Side-chain replacements in a minibinder against a Weeksellaceae DUF3850 protein

The target was a DUF3850 domain-containing protein from Weeksellaceae, or possibly one domain of it: MDIHILKLEQPFFNHVFYNKKEFEVRKNDHDFKIGDRLKLVEVVPTPLEPKRFVIKEIKYILKGGQHGIDKDYVILGLKEINQ

The starting design was a 94-residue minibinder: MSWEELSEEEKKKRIKEWLEWLGKESEEDLEAYFKFILSSAKDVEVLEKNANILVDVLKDQPPETIRKVGNALIESGYLSEEIVEKLREIVKKA

A model of the two together, with the target as the first chain:
């Protein structure tokens, strides 16, 4: 299983961090697979600063090119990692 | 206040905190961080412009941080050959 490290801007970082948002819409450029993990890193305004992050597991993938979703994108369904 | 407006002491403090944070990450996460997160134009620009301060601060970090973060910086491809050679020396001594 791979870990994909991606930036996530506010307010969406907080929404995922606090489990309000349980999905991500991303360009299909990371070879995402069910069971892989996302490490979502907060975008902060100041360069070279410590950043918050949250780790989620991909439980579902909807590939684009259907349902009005651009073919270059995927929707990733996310779940908590059991502690 | 922008990075360019910071004093040298403020830059050292900021870089020290950043390196300490990186030192807590696994080698695999650091590789991905440099490849996918740090690659933003602003972060890389600031890193390049302050690389000498970076070397000075890194050499005073714990040996494990020096080796791990130093190697990630070397492999990033963002720093000049002069800086890379300085990093190689401090990693070798760590």

The site combined a strand surface, carrying target I3, I5, K7, K39, V41 and F53, with a loop made of target T46, P47, L48, E49, P50 and K51. At the start, binder W3, W18, W21, K42, D43 and V46 lay against that loop. The binder's second helix rested on the strands, and binder E25 and D29 formed salt bridges with target K39. Nothing was measured in a lab: both the structures and the rankings came from computer prediction.

The first candidate, E25M, ranked worse than the starting design. The glutamate, in a binder loop, had paired with target K39, and with methionine the binder could not be placed reliably. Losing the charge pair was a plausible cost in this design.

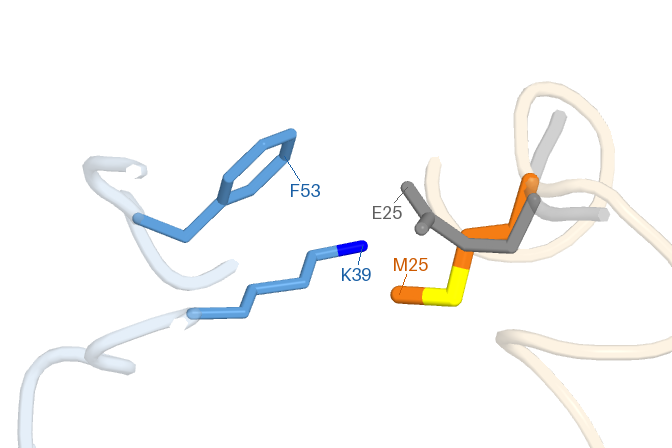
E25M is shown with target K39 and F53, with the old side chain gray, the new one orange and target residues blue. Each close-up shows one of several predicted models, with close polar atoms joined by dashes; some don't hold up in repeat predictions, and the text doesn't count them.

W21Q+F36V ranked better and became the best design so far. In the first helix, W21 had leaned on target P50 and K51; glutamine kept the P50 contact and hydrogen-bonded to the K51 backbone. In the second helix, F36 had only grazed target I5, K7 and H30, whereas valine settled against I5, L6 and K7. The binder shifted, bringing its W18 onto target P50 and breaking the bridge from its D29 to target K39. Smaller side chains may have allowed a closer fit, though neither replacement was tested alone.

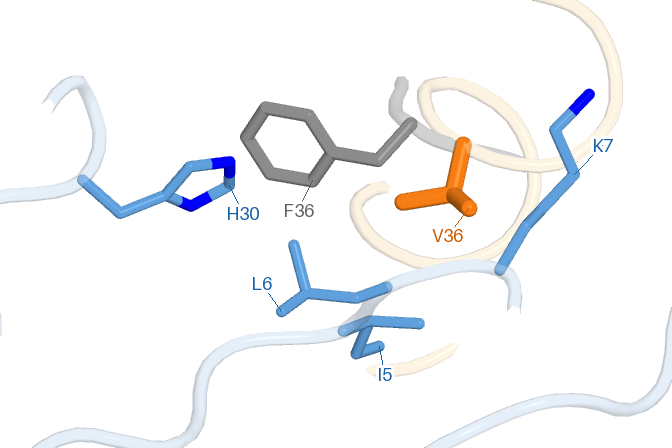
F36V is shown with target I5, L6, K7 and H30.

A32S left the ranking about where it was and was not kept. Alanine and serine both merely brushed target I5 from the second helix, so the added hydroxyl apparently had little to gain or disturb.

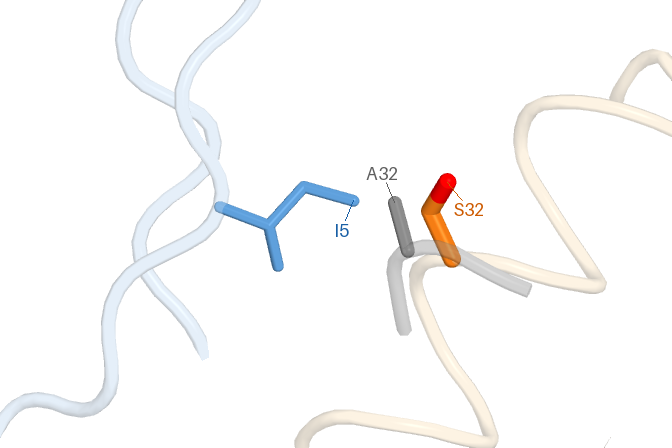
A32S is shown beside target I5.

With W18N+V36E, the design ranked far worse. Binder W18 had spread across target P47 through P50, and binder V36 had covered target I5, L6 and K7; now no dependable binding position emerged. Asparagine lacks tryptophan's broad ring, and glutamate would bring charge into a largely nonpolar contact, so either could have been responsible.

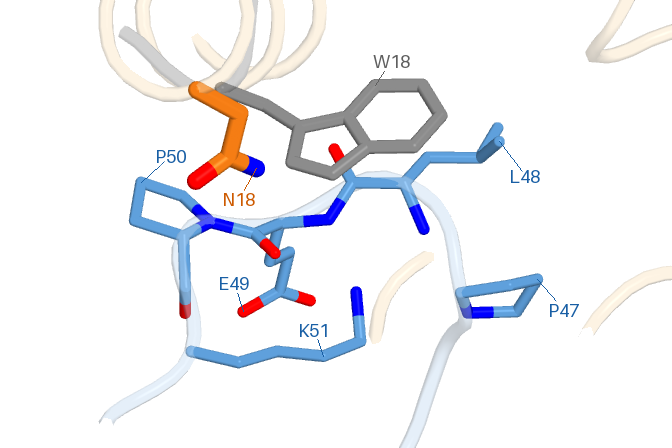
W18N is overlaid on the earlier design's pose, with target P47, L48, E49, P50 and K51.

The candidate W3L+I37T also ranked far worse. From a loop near the binder's N terminus, W3 had rested on target T46, L48 and E49, while I37 in the second helix had just reached target P47 and K51. The variant's placement was uncertain. Both replacements removed nonpolar surface, but their shares of the loss could not be separated.

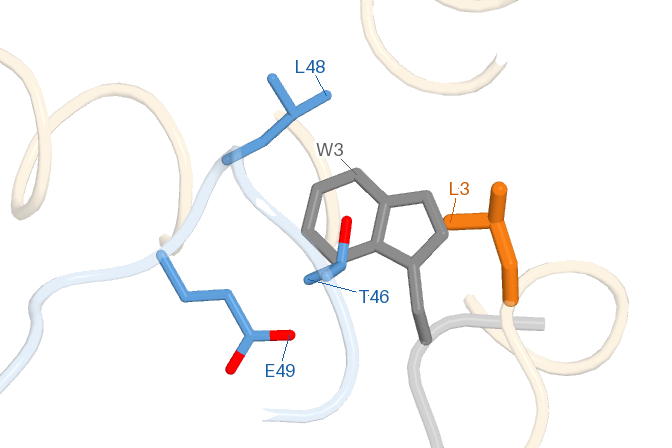
W3L is overlaid on the earlier design's pose, with target T46, L48 and E49.

Next came R14K+L47W, which ranked far worse than the best design so far. R14 in the first helix had formed a salt bridge with target E49, and L47 in the third had met target L48. No convincing complex was predicted. Lysine keeps the charge with less reach, and tryptophan might have crowded a contact between two leucines, but neither effect was isolated.

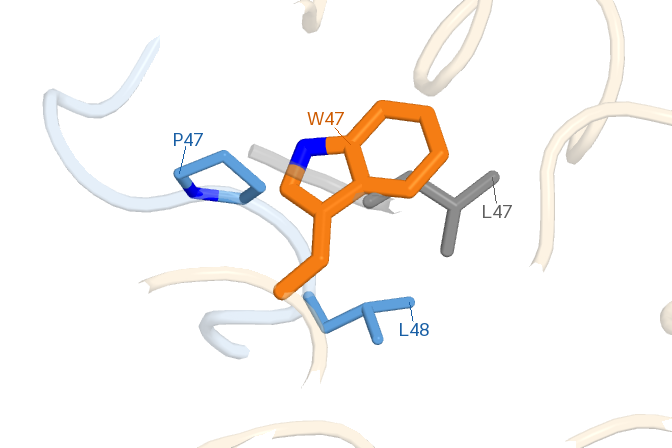
L47W is shown with target P47 and L48.

R14G+I37L ranked far worse too, leaving the binder's position unresolved. Glycine removed the side chain that paired with target E49 and may have loosened the first helix. Binder I37 had only skimmed target P47 and K51, so its contacts said little about what leucine changed.

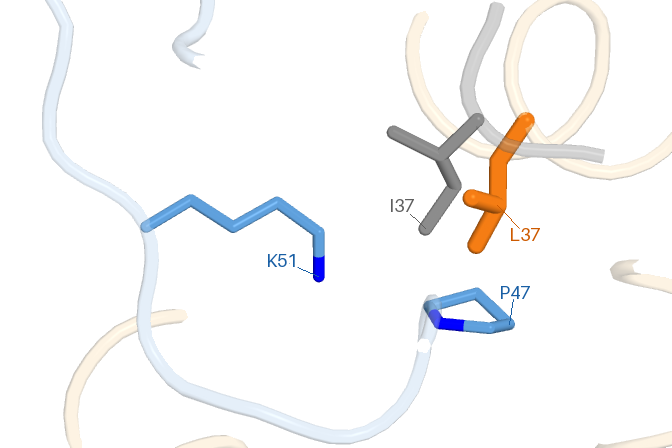
I37L is overlaid on the earlier design's pose, with target P47 and K51.

Tried alone, W3L ranked worse. The binder no longer docked with any certainty, perhaps because leucine could not span target T46, L48 and E49 as a flat aromatic ring had. The drop was smaller than with W3L+I37T, suggesting that I37T had added a cost of its own.

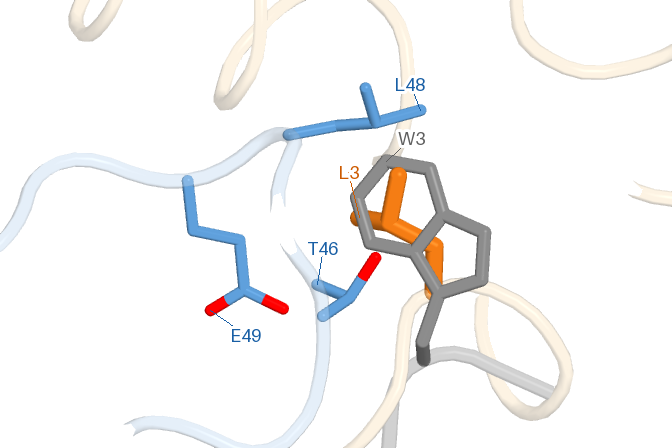
W3L alone is overlaid on the earlier design's pose, with target T46, L48 and E49.

The pair R14P+E25I ranked far worse. It removed the binder's charged partners for target E49 and K39, one on the loop and one on the strands, and gave no trustworthy arrangement. Proline, which cannot donate a backbone hydrogen bond, may also have distorted the first helix.

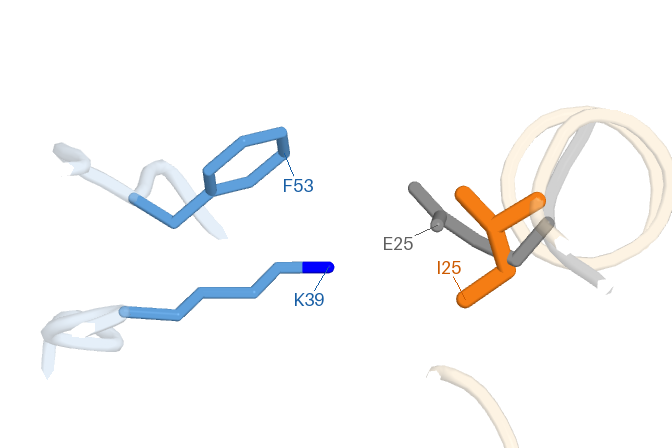
E25I is overlaid on the earlier design's pose, with target K39 and F53.

R14P+I15V ranked worse. Besides losing the bridge to target E49, it shortened binder I15, which had lain against target L48, and the docking was again doubtful. Since the same proline came with a smaller drop here, its companion replacement evidently mattered as well.

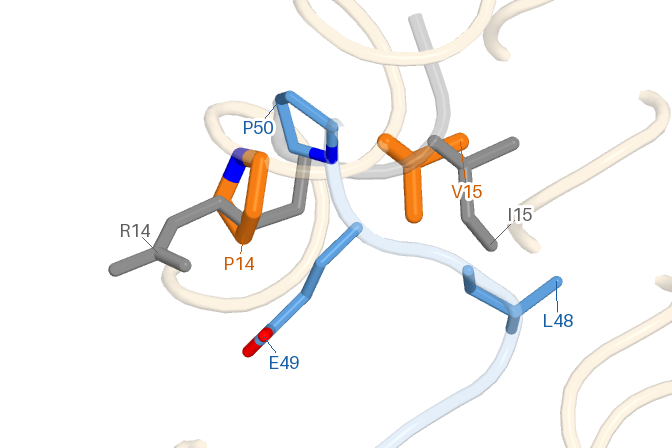
R14P+I15V is shown with target L48, E49 and P50.

S40D ranked better and was carried forward with W21Q+F36V. The serine, in the loop after the binder's second helix, had made no consistent contact, whereas aspartate formed a salt bridge with target K7. The gain probably came from giving a charged partner to a lysine that binder V36 already lay against.

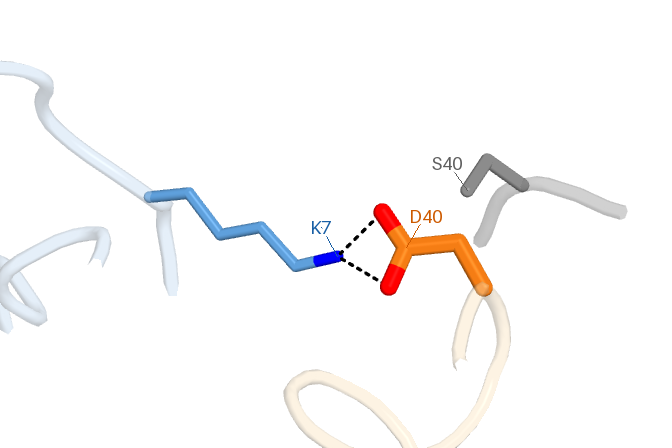
S40D is shown beside target K7.

Against this new best design so far, I37V ranked far worse. Isoleucine had by now been resting on target K51; with valine the binder moved, and the position instead made a backbone hydrogen bond to target K7. Binder W3 and I15 left target P50, and binder W18 lost its hydrogen bond to the target K51 backbone. New contacts with target L48 and E49 did not compensate. Isoleucine's extra carbon seemed to help hold the binder in register with the loop.

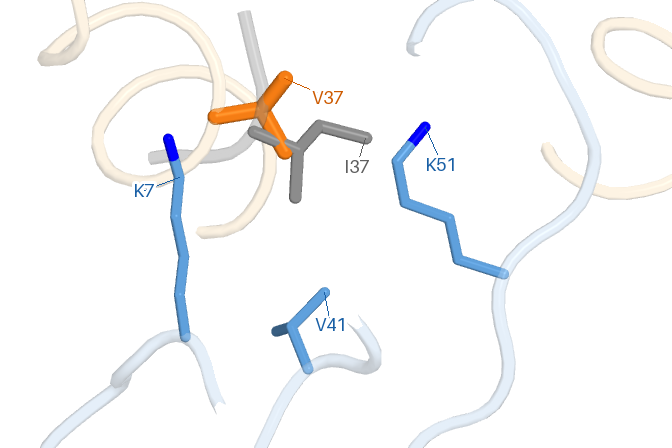
I37V is shown with target K7, V41 and K51.

For W3Y+S39K, the ranking was far worse, and the binder found no secure placement. Binder W3 had covered target T46, E49 and P50, while S39, at the end of the second helix, had lightly touched target K7. A lysine there might repel K7, although this pair alone could not show which replacement was responsible.

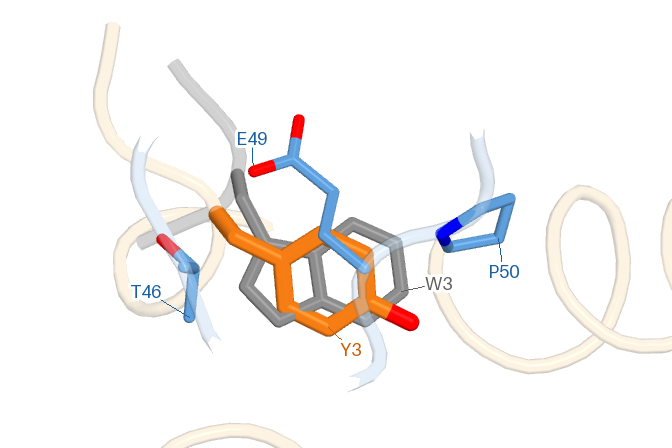
W3Y is overlaid on the earlier design's pose, with target T46, E49 and P50.

E4F+A51S likewise ranked far worse. Binder E4, in the N-terminal loop, and A51, in the third helix, had made glancing contact with target T46 and L48 respectively, and neither new residue held a steady contact. As with I37V, binder W3 and I15 left target P50 and binder W18 lost its hydrogen bond, while contacts formed with target L48 and E49. That rearrangement may have been the cost, but the local contacts did not explain why it happened.

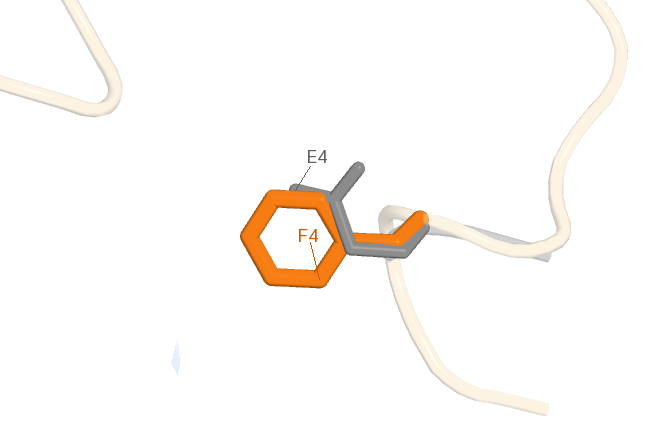
E4F is shown with the old binder laid onto the new pose and no target residue near enough to draw.

Q21W+V36F, which restored two starting residues, ranked far worse. Binder Q21 had no lasting target contact at this stage, but V36 sat against target I5 and K7 and made a backbone hydrogen bond to K7. With both rings back, the complex was poorly defined, consistent with bulk at one or both positions obstructing the fit.

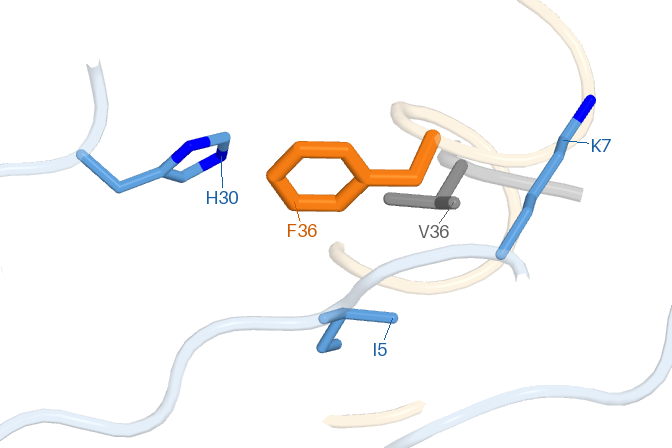
V36F is shown with target I5, K7 and H30.

On its own, S39K ranked far worse, enough to account for the result of W3Y+S39K. The serine had scarcely met target K7, yet lysine left the binder without a reliable position. A long, positive side chain may have crowded or repelled K7, or competed with it for binder D40.

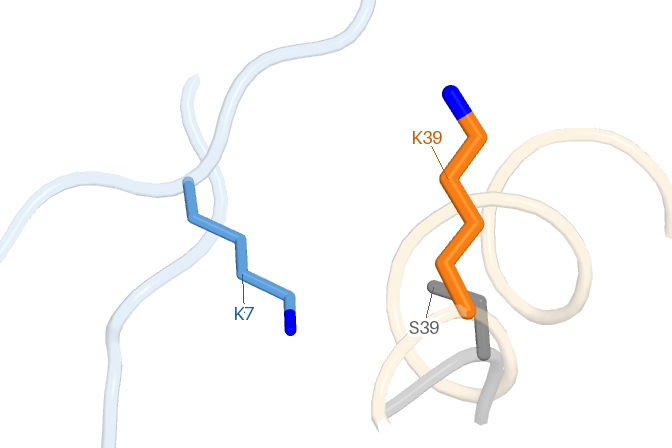
S39K is shown beside target K7.

W3Y+D29E ranked better, and both replacements joined the best design so far. Tyrosine kept tryptophan's contacts with target T46, E49 and P50. In the second helix, D29 had grazed target I3 and I5, and glutamate grazed I3 and K39. Elsewhere, binder E4, R14 and V46 came to rest on target T46, P50 and P47 respectively. A snugger fit around the loop may explain the gain, which could not be assigned to either replacement.

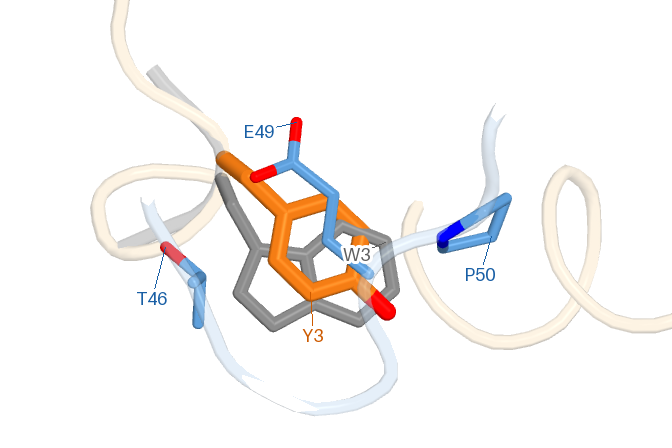
W3Y is shown with target T46, E49 and P50.

E25M+V44P ranked about the same and was not adopted. Methionine gave up the salt bridge but lay against target K39 and F53, while position 44 in the binder's third helix made no steady contact either way. Binder E29 now paired with target K39, which may be why E25M was tolerated here but not at the start. Binder L54 also reached target L48, while binder V36 lost its hydrogen bond to target K7 and binder A41 left target P47.

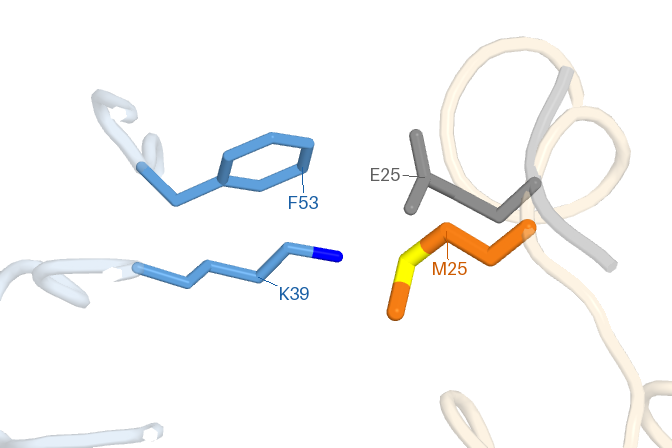
E25M is shown with target K39 and F53.

The best design overall carried W3Y+W21Q+D29E+F36V+S40D, ranked far better than the start and had a confidently predicted interface: MSYEELSEEEKKKRIKEWLEQLGKESEEELEAYFKVILSDAKDVEVLEKNANILVDVLKDQPPETIRKVGNALIESGYLSEEIVEKLREIVKKA

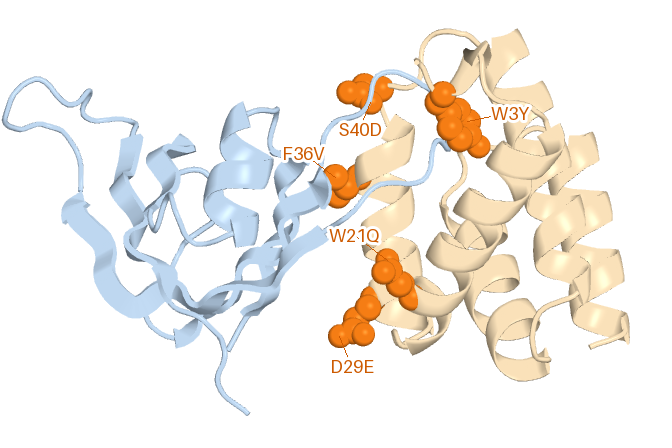
The whole final complex is shown with the target pale blue, the binder pale orange and the side chains that differ from the start as orange spheres.

Taken together, the predictions favored a binder that wrapped the target loop from T46 to K51. An aromatic ring at binder position 3, tyrosine or tryptophan, served better than leucine. Binder W18 covered target L48 through K51 and hydrogen-bonded to the backbone, binder R14 and I15 met target P50, and binder L47 lay on target P47 and L48. These four were replaced only in pairs, so their individual requirements remained uncertain. Binder I37, against target K51, was a clearer case, since even valine ranked far worse.

On the strands, the predictions favored a compact nonpolar valine at binder position 36 over target I5 and K7, introduced together with glutamine at 21. They also favored acidic partners for the target's lysines: binder D40 for K7, and binder E25, or perhaps E29, for K39. The things to avoid were lysine at binder position 39, the bulky pair W21 and F36, and probably glycine or proline within the first helix. Changes that drew the binder off target P50 and the K51 backbone were also disfavored, even when they brought new contacts nearby.